Changes to a nanobody against a Nocardia HTH cro/C1-type domain-containing protein

Target sequence: MPEQWEFGRRVQAAREALGLSKRRAAELADVSETRWRHLENGWETLRGQKFPIKTTPETVYRVATAVRLDPDELLAVAGFDPQMLHDPEKDGIKSVDLSGLTSGEIDEVRSFIRELKASKRKAK

Starting nanobody: QVQLQESGGGLVQAGGSLRLSCAASGSLSSVLLMGWYRQAPGKEREFVAGITGYGGIGYADSVKGRFTISRDNAKNTVYLQMNSLKPEDTAVYYCAVDLRDKDYDYDDDRDAFRYWGQGTQVTVSS

Computed backbone of the complex, before any changes:
């Protein structure tokens, strides 16, 4: 059995302290329950082979927020430079450049993303 | 569906290197796993290396440190760089991809569709 990684141990402890199920915590972080379980463990098994999971600074931030942990501390534990969340170019394709948009336009982008996600859930 | 085309196999002396390529065509959304397997004469097909949909990489113990798997998403191509080749690496190498249909809280590969390439022969002479 692979050992649970430090990131996962901290996330699990915080989630349990809040009385949150994995399903509810995953909803708050906008990830699937399966993805949440992998993030807590640090590995997944596919076709009988174990693979370390990979994550992103954005996902770490959402997880930290969902269980009320300090995002910078969790980023460091996951092996990321906390500065990465404050430099969009270092986020890679996981972020969208919103420079030049108004607050109203940003809200429209958020609403569109939310509608797309709702549509995907209803389709399957 | 998905079609996989391997290339890069051949004959090489021990200690040599080869680079295998697997070009995937068709619908590649929701990739769960892409990887390489091999089958030596008289043996069962065995896992060599894989990359998960999230980019996690795993290797069989027998190839760790010698083989490197990588992926070029723009070309839908997976590579296997094989260095320090040994006669026991002689096998037909198969590319495989698993596509996931659903996101459930159980063993996700139960619902995955697996596609295989035709294989490419690697022969390592002593």
């Amino acid at each position: 059995m692979p050992e649970q990684w430090e990131f996962g141990r901290r996330v699990q402890a915080a989630r349990e302290a809040l009385g949150l199920s994995k399903r509810r915590a995953a909803e708050l972080a906008d990830v699937s329950e399966t993805r949440w379980r992998h993030l807590e463990n640090g590995w997944e098994t596919l076709r009988g082979q174990k693979f370390p999971i990979k994550t992103t600074p954005e996902t770490v931030y959402r997880v930290a927020t969902a269980v009320r942990l300090d995002p910078d501390e969790l980023l460091a534990v996951a092996g990321f430079d906390p500065q990465m969340l404050h430099d969009p170019e270092k986020d890679g394709i996981k972020s969208v450049d919103l420079s030049g948009l108004t607050s109203g336009e940003i809200d429209e982008v958020r609403s569109f993303i939310r509608e797309l996600k709702a549509s995907k859930r209803k389709a399957k | 569906q998905v079609q996989l085309q391997e290339s890069g196999g051949g004959l090489v002396q021990a200690g040599g290197s080869l680079r295998l390529s697997c070009a995937a065509s068709g619908s590649l959304s929701s990739v769960l796993l892409m990887g390489w397997y091999r089958q030596a004469p008289g043996k069962e097909r065995e896992f060599v290396a894989g990359i998960t949909g999230y980019g996690g990489i795993g290797y069989a113990d027998s190839v760790k440190g010698r083989f490197t798997i990588s992926r070029d998403n723009a070309k839908n191509t997976v590579y296997l760089q094989m260095n320090s080749l040994k006669p026991e690496d002689t096998a037909v190498y198969y590319c495989a991809v698993d596509l996931r249909d659903k996101d459930y809280d159980y063993d996700d590969d139960r619902d995955a569709f697996r596609y295989w390439g035709q294989g490419t022969q690697v022969t390592v002479s002593s």

The site centred on the target's strand residues L46 and F51 and the loop residue R47 between them. Binder L32, L33, F47 and T52 made up the packing around L46 and F51, while binder Y54 rested on R35 in a target helix. From CDR3, D98, D109 and R114 gathered around target R47. Numbering is sequential along each chain, not by an antibody scheme. All structures and binding effects were computed, not measured. Each step changed the incumbent, the best design so far, and was compared with it.

Step 1 was D109E in CDR3, where the aspartate hydrogen-bonded to the backbone of target R47. Predicted binding was essentially unchanged, and the incumbent stayed. The glutamate kept that bond and added packing on R47, so this pose apparently had room for the extra length.

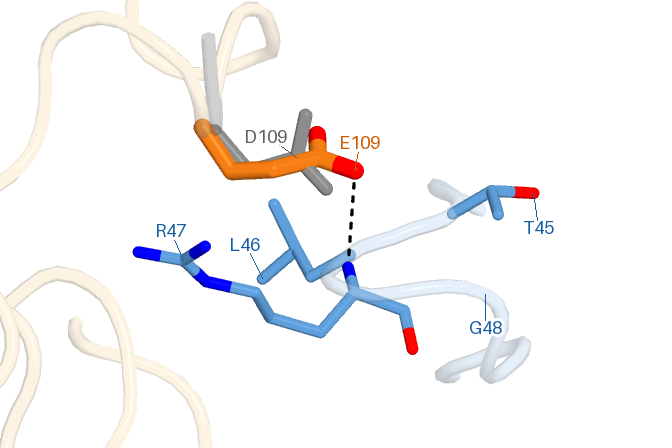
D109E beside target L46 and R47, with the old side chain gray, the new one orange and target residues blue. Here and below, any dashes link polar atoms that lie close in one sampled model; some don't hold up in repeat predictions, and the text doesn't count them.

Step 2 combined S29D+Y106D, in CDR1 and CDR3, neither of which positions had steady target contact. A large predicted gain made this the incumbent. D29 remained out of contact and D106 only grazed target S32 and T34, but binder T52 now packed against and hydrogen-bonded to target E44, and binder D107 bonded to target S32. The benefit probably came from this broader polar interface, though neither change could be credited alone.

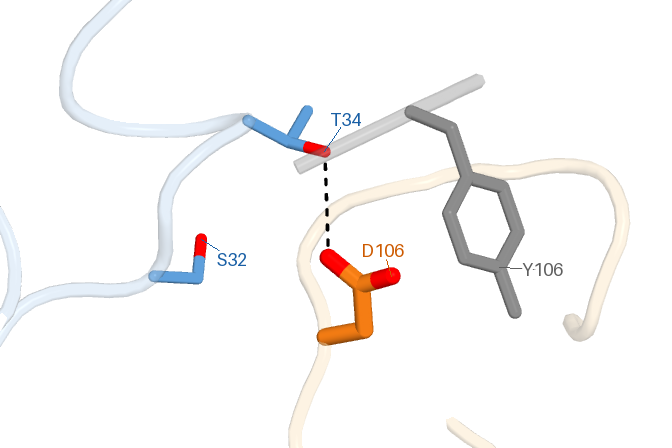
Y106D near target S32 and T34, with the old binder laid onto the new pose.

Step 3 tried T52V+D108S. In CDR2, T52 bonded to target E44 and packed on E44, L46 and F51, while D108 in CDR3 brushed target T34. The pair brought a large predicted loss and was dropped. No reliable pose emerged. Valine has threonine's shape without its hydroxyl, so losing the E44 bond was a plausible cause, but D108S may have contributed.

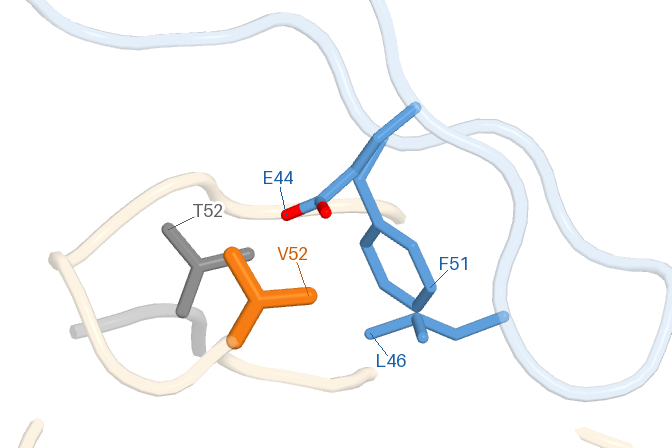
T52V among target E44, L46 and F51.

Step 4, S30N, replaced a CDR1 serine with no lasting target contact. It was set aside after a predicted loss. The asparagine made no steady contact either, leaving the result unexplained by the interface.

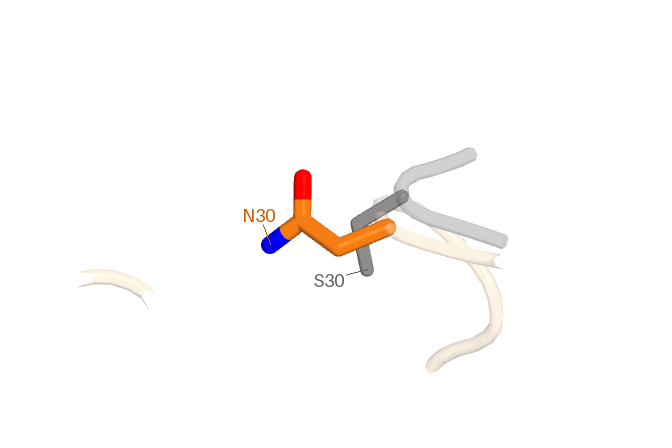
S30N, with no target residue close enough to be drawn.

Step 5 returned to D109E, with the aspartate now packing on target L46 as well as bonding to the R47 backbone. This time the change gave a predicted loss and was not kept. Glutamate retained both interactions and also packed on R47. The contacts showed no clear defect, though the longer side chain may have fitted this incumbent less comfortably.

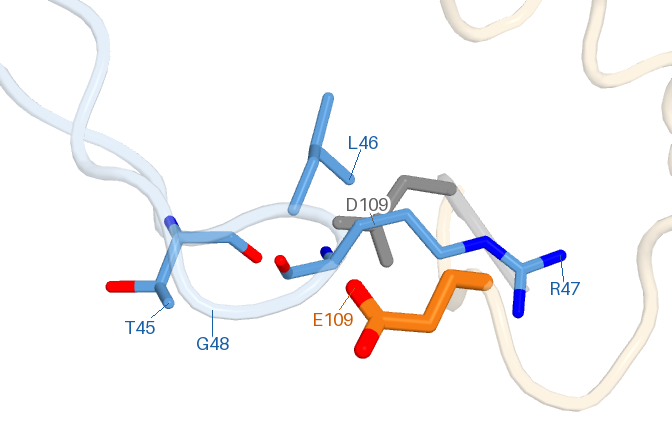
D109E against target L46 and R47.

Step 6 paired Y54D+D98E. The CDR2 tyrosine lay on target R35 and K54, and the CDR3 aspartate packed against target R47 and formed a salt bridge with it. The predicted loss was large, and both changes were discarded. The variant could not be placed with confidence. Aspartate lacks a ring to lie along arginine and lysine chains, and glutamate might have misaligned the salt bridge, but the two effects could not be separated.

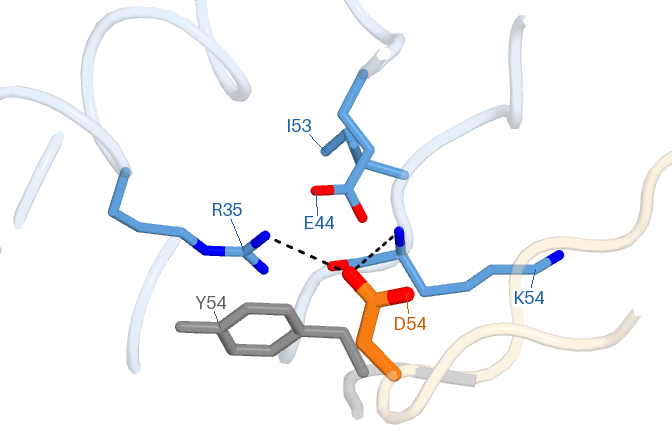
Y54D near target R35 and K54.

Step 7 introduced G58K at a CDR2 glycine that lightly touched target F51. The incumbent held, as the variant showed a large predicted loss. Lysine packed on F51, but binder T52 lost its bond and packing with target E44, and binder D107 came off target T34. A long side chain here probably pushed the binder out of position.

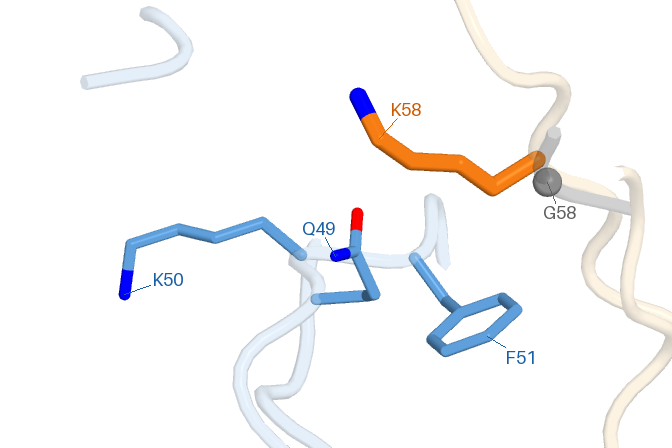
G58K beside target Q49, K50 and F51.

Step 8 was D105E, at a CDR3 aspartate in marginal contact with target S32 and R121. A predicted loss ruled it out. Glutamate grazed only S32, and binder T52 again parted from target E44. Since the charge was unchanged, the added length likely disturbed how the binder sat.

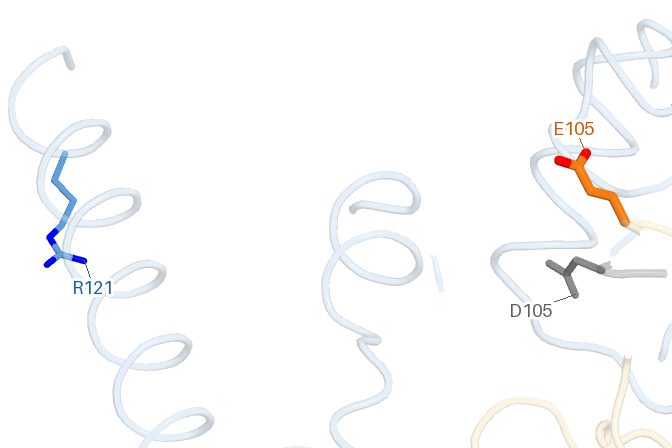
D105E near target R121.

Step 9 made M34L, at a CDR1 methionine without steady target contact. The result was a predicted gain, and L34 was carried forward in a new incumbent. Leucine also stayed off the target, and binder Y54 stopped packing on target K54. The contacts did not explain the gain; this usually inward-facing position may have supported the loops better as leucine.

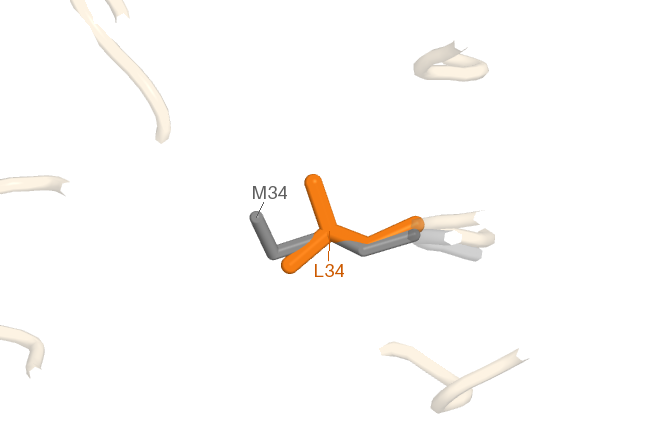
M34L, with no target residue within drawing range.

Step 10 put G58K into that incumbent, whose glycine still just reached target F51. Again a large predicted loss followed, and glycine stayed. Lysine packed on target K50 and F51, while the contacts of binder T52 with target E44 and binder D107 with target T34 disappeared as before. The repetition suggested that added packing here came at the expense of the fit elsewhere.

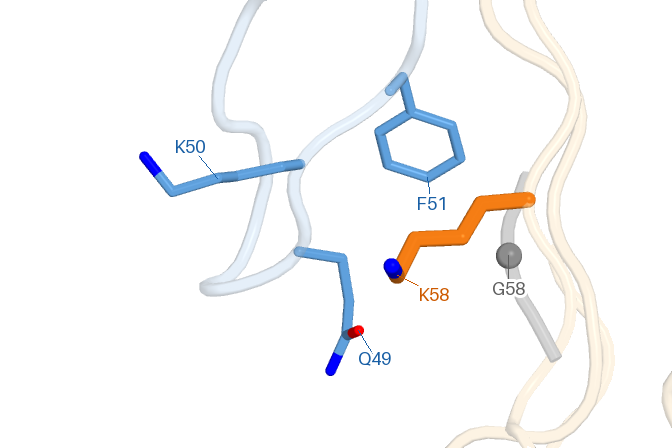
G58K alongside target K50 and F51.

Step 11 revisited D109E. By now the aspartate packed on target L46, bonded to the R47 backbone and also bonded to R47 through its own backbone. The change was rejected with a large predicted loss. Glutamate packed on L46 and R47 and still reached the R47 backbone, but the backbones of binder residues 109 and 112 both lost their bonds to R47. The extra methylene seemed to become more costly as the loop fitted more closely around R47.

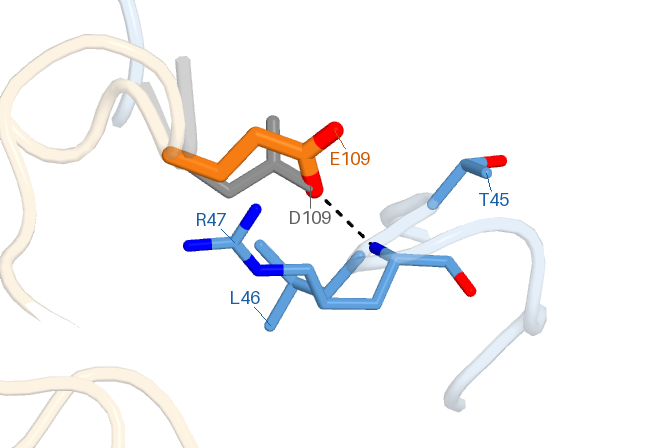
D109E by target L46 and R47, with the old binder overlaid on the new pose.

Step 12, D111Y, replaced a CDR3 aspartate that had no consistent contact with the target. It yielded a predicted gain and became the incumbent. The tyrosine made no steady contact itself, but binder D107 gained packing on target R35. The effect was presumably indirect, perhaps through loop shape or reduced repulsion within a very acidic CDR3.

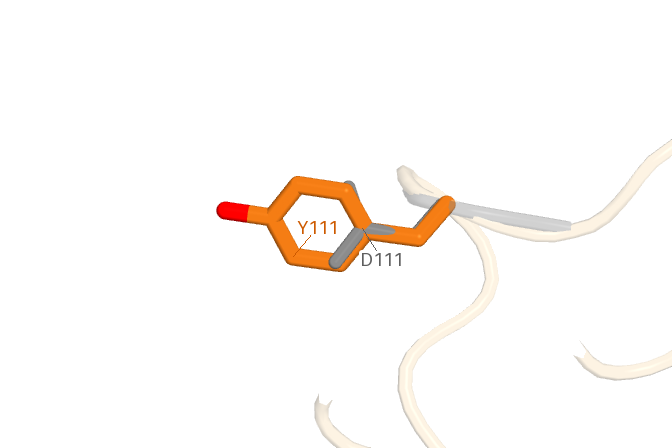
D111Y, with the old binder overlaid on the new pose and no target residue close enough to be drawn.

Step 13 tested T52E at the threonine that bonded to target E44 and packed on E44, L46 and F51. With a predicted loss, it went no further. Glutamate kept that packing but traded the hydrogen bond for a negative charge close to E44, and binder L33 slipped off target L46. Repulsion and extra bulk were the likely costs. Like valine earlier, it offered no hydroxyl to E44.

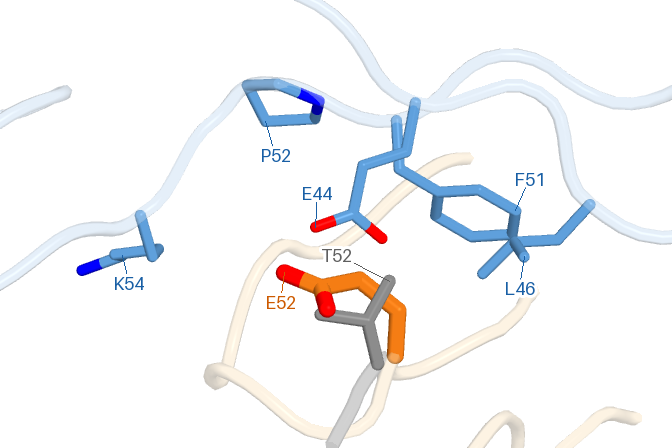
T52E next to target E44, L46 and F51.

Step 14 joined D109L+A112M in CDR3. D109 packed on target L46 and hydrogen-bonded with R47, which the backbone of binder A112 also held. A large predicted loss left the incumbent in place. The modelling found no convincing pose. Leucine's side chain cannot hydrogen-bond and methionine could have crowded the loop, but neither was tested alone.

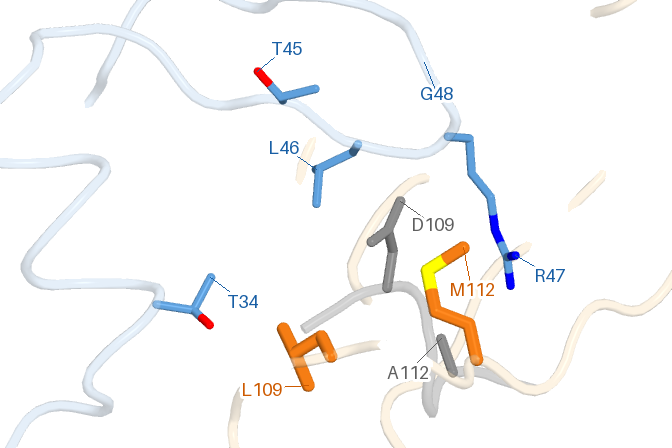
D109L+A112M near target L46 and R47, with the variant laid onto the earlier design's pose.

Step 15 was D107T, at a CDR3 aspartate that bonded to target S32 and packed on S32, T34 and R35. This produced a large predicted loss and was not adopted. Threonine packed on target H38 instead, binder T52 lost target E44, and the backbone of binder D109 released target R47. Aspartate suits the start of a helix, beside a serine hydroxyl and an arginine, and it probably anchored the wider interface from there.

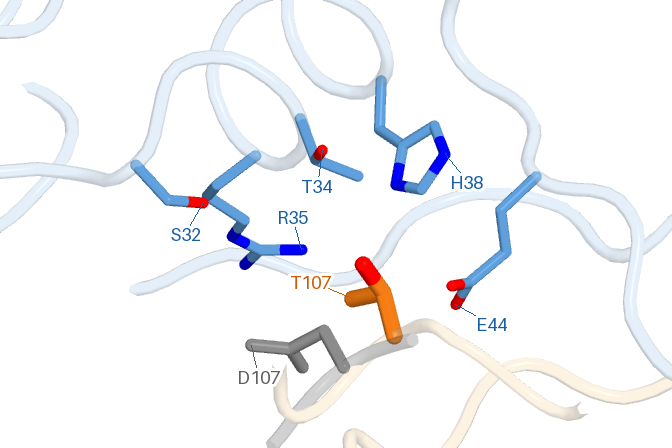
D107T near target S32, T34, R35 and H38.

The best design overall came from step 12 and carried S29D+M34L+Y106D+D111Y. It had a confidently modelled interface and a large predicted gain over the start. None of its changed residues was a main contact, so they seemed to act by positioning others. Binder D105, for example, now hydrogen-bonded to target S32 and T34.

Final nanobody: QVQLQESGGGLVQAGGSLRLSCAASGSLDSVLLLGWYRQAPGKEREFVAGITGYGGIGYADSVKGRFTISRDNAKNTVYLQMNSLKPEDTAVYYCAVDLRDKDYDDDDDRYAFRYWGQGTQVTVSS

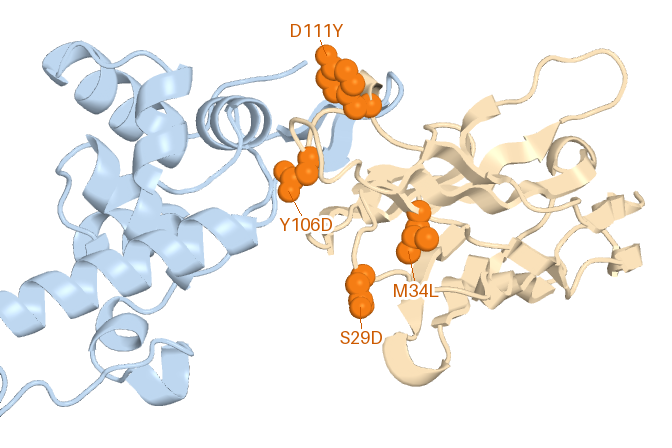
The whole final complex, with the target pale blue, the binder pale orange and side chains that differ from the start as orange spheres.

For this target, the predictions favored hydrophobic packing around L46 and F51, supplied by binder L32, L33 and F47, with a small hydroxyl-bearing residue at binder 52 to reach target E44. They favored short acidic side chains at binder 105 and 107 against the S32 to R35 stretch of the target. At target R47, the preferred arrangement was a salt bridge from binder D98 and close hydrogen bonding from D109 and the A112 backbone. Binder Y54 stayed on target R35, although the need for its ring, like the need for aspartate at 98, was never tested alone. The predictions argued against a long side chain such as lysine at binder 58, a negative charge facing target E44, threonine at binder 107, and lengthening the aspartates at binder 105 or 109 in the closely fitted loop.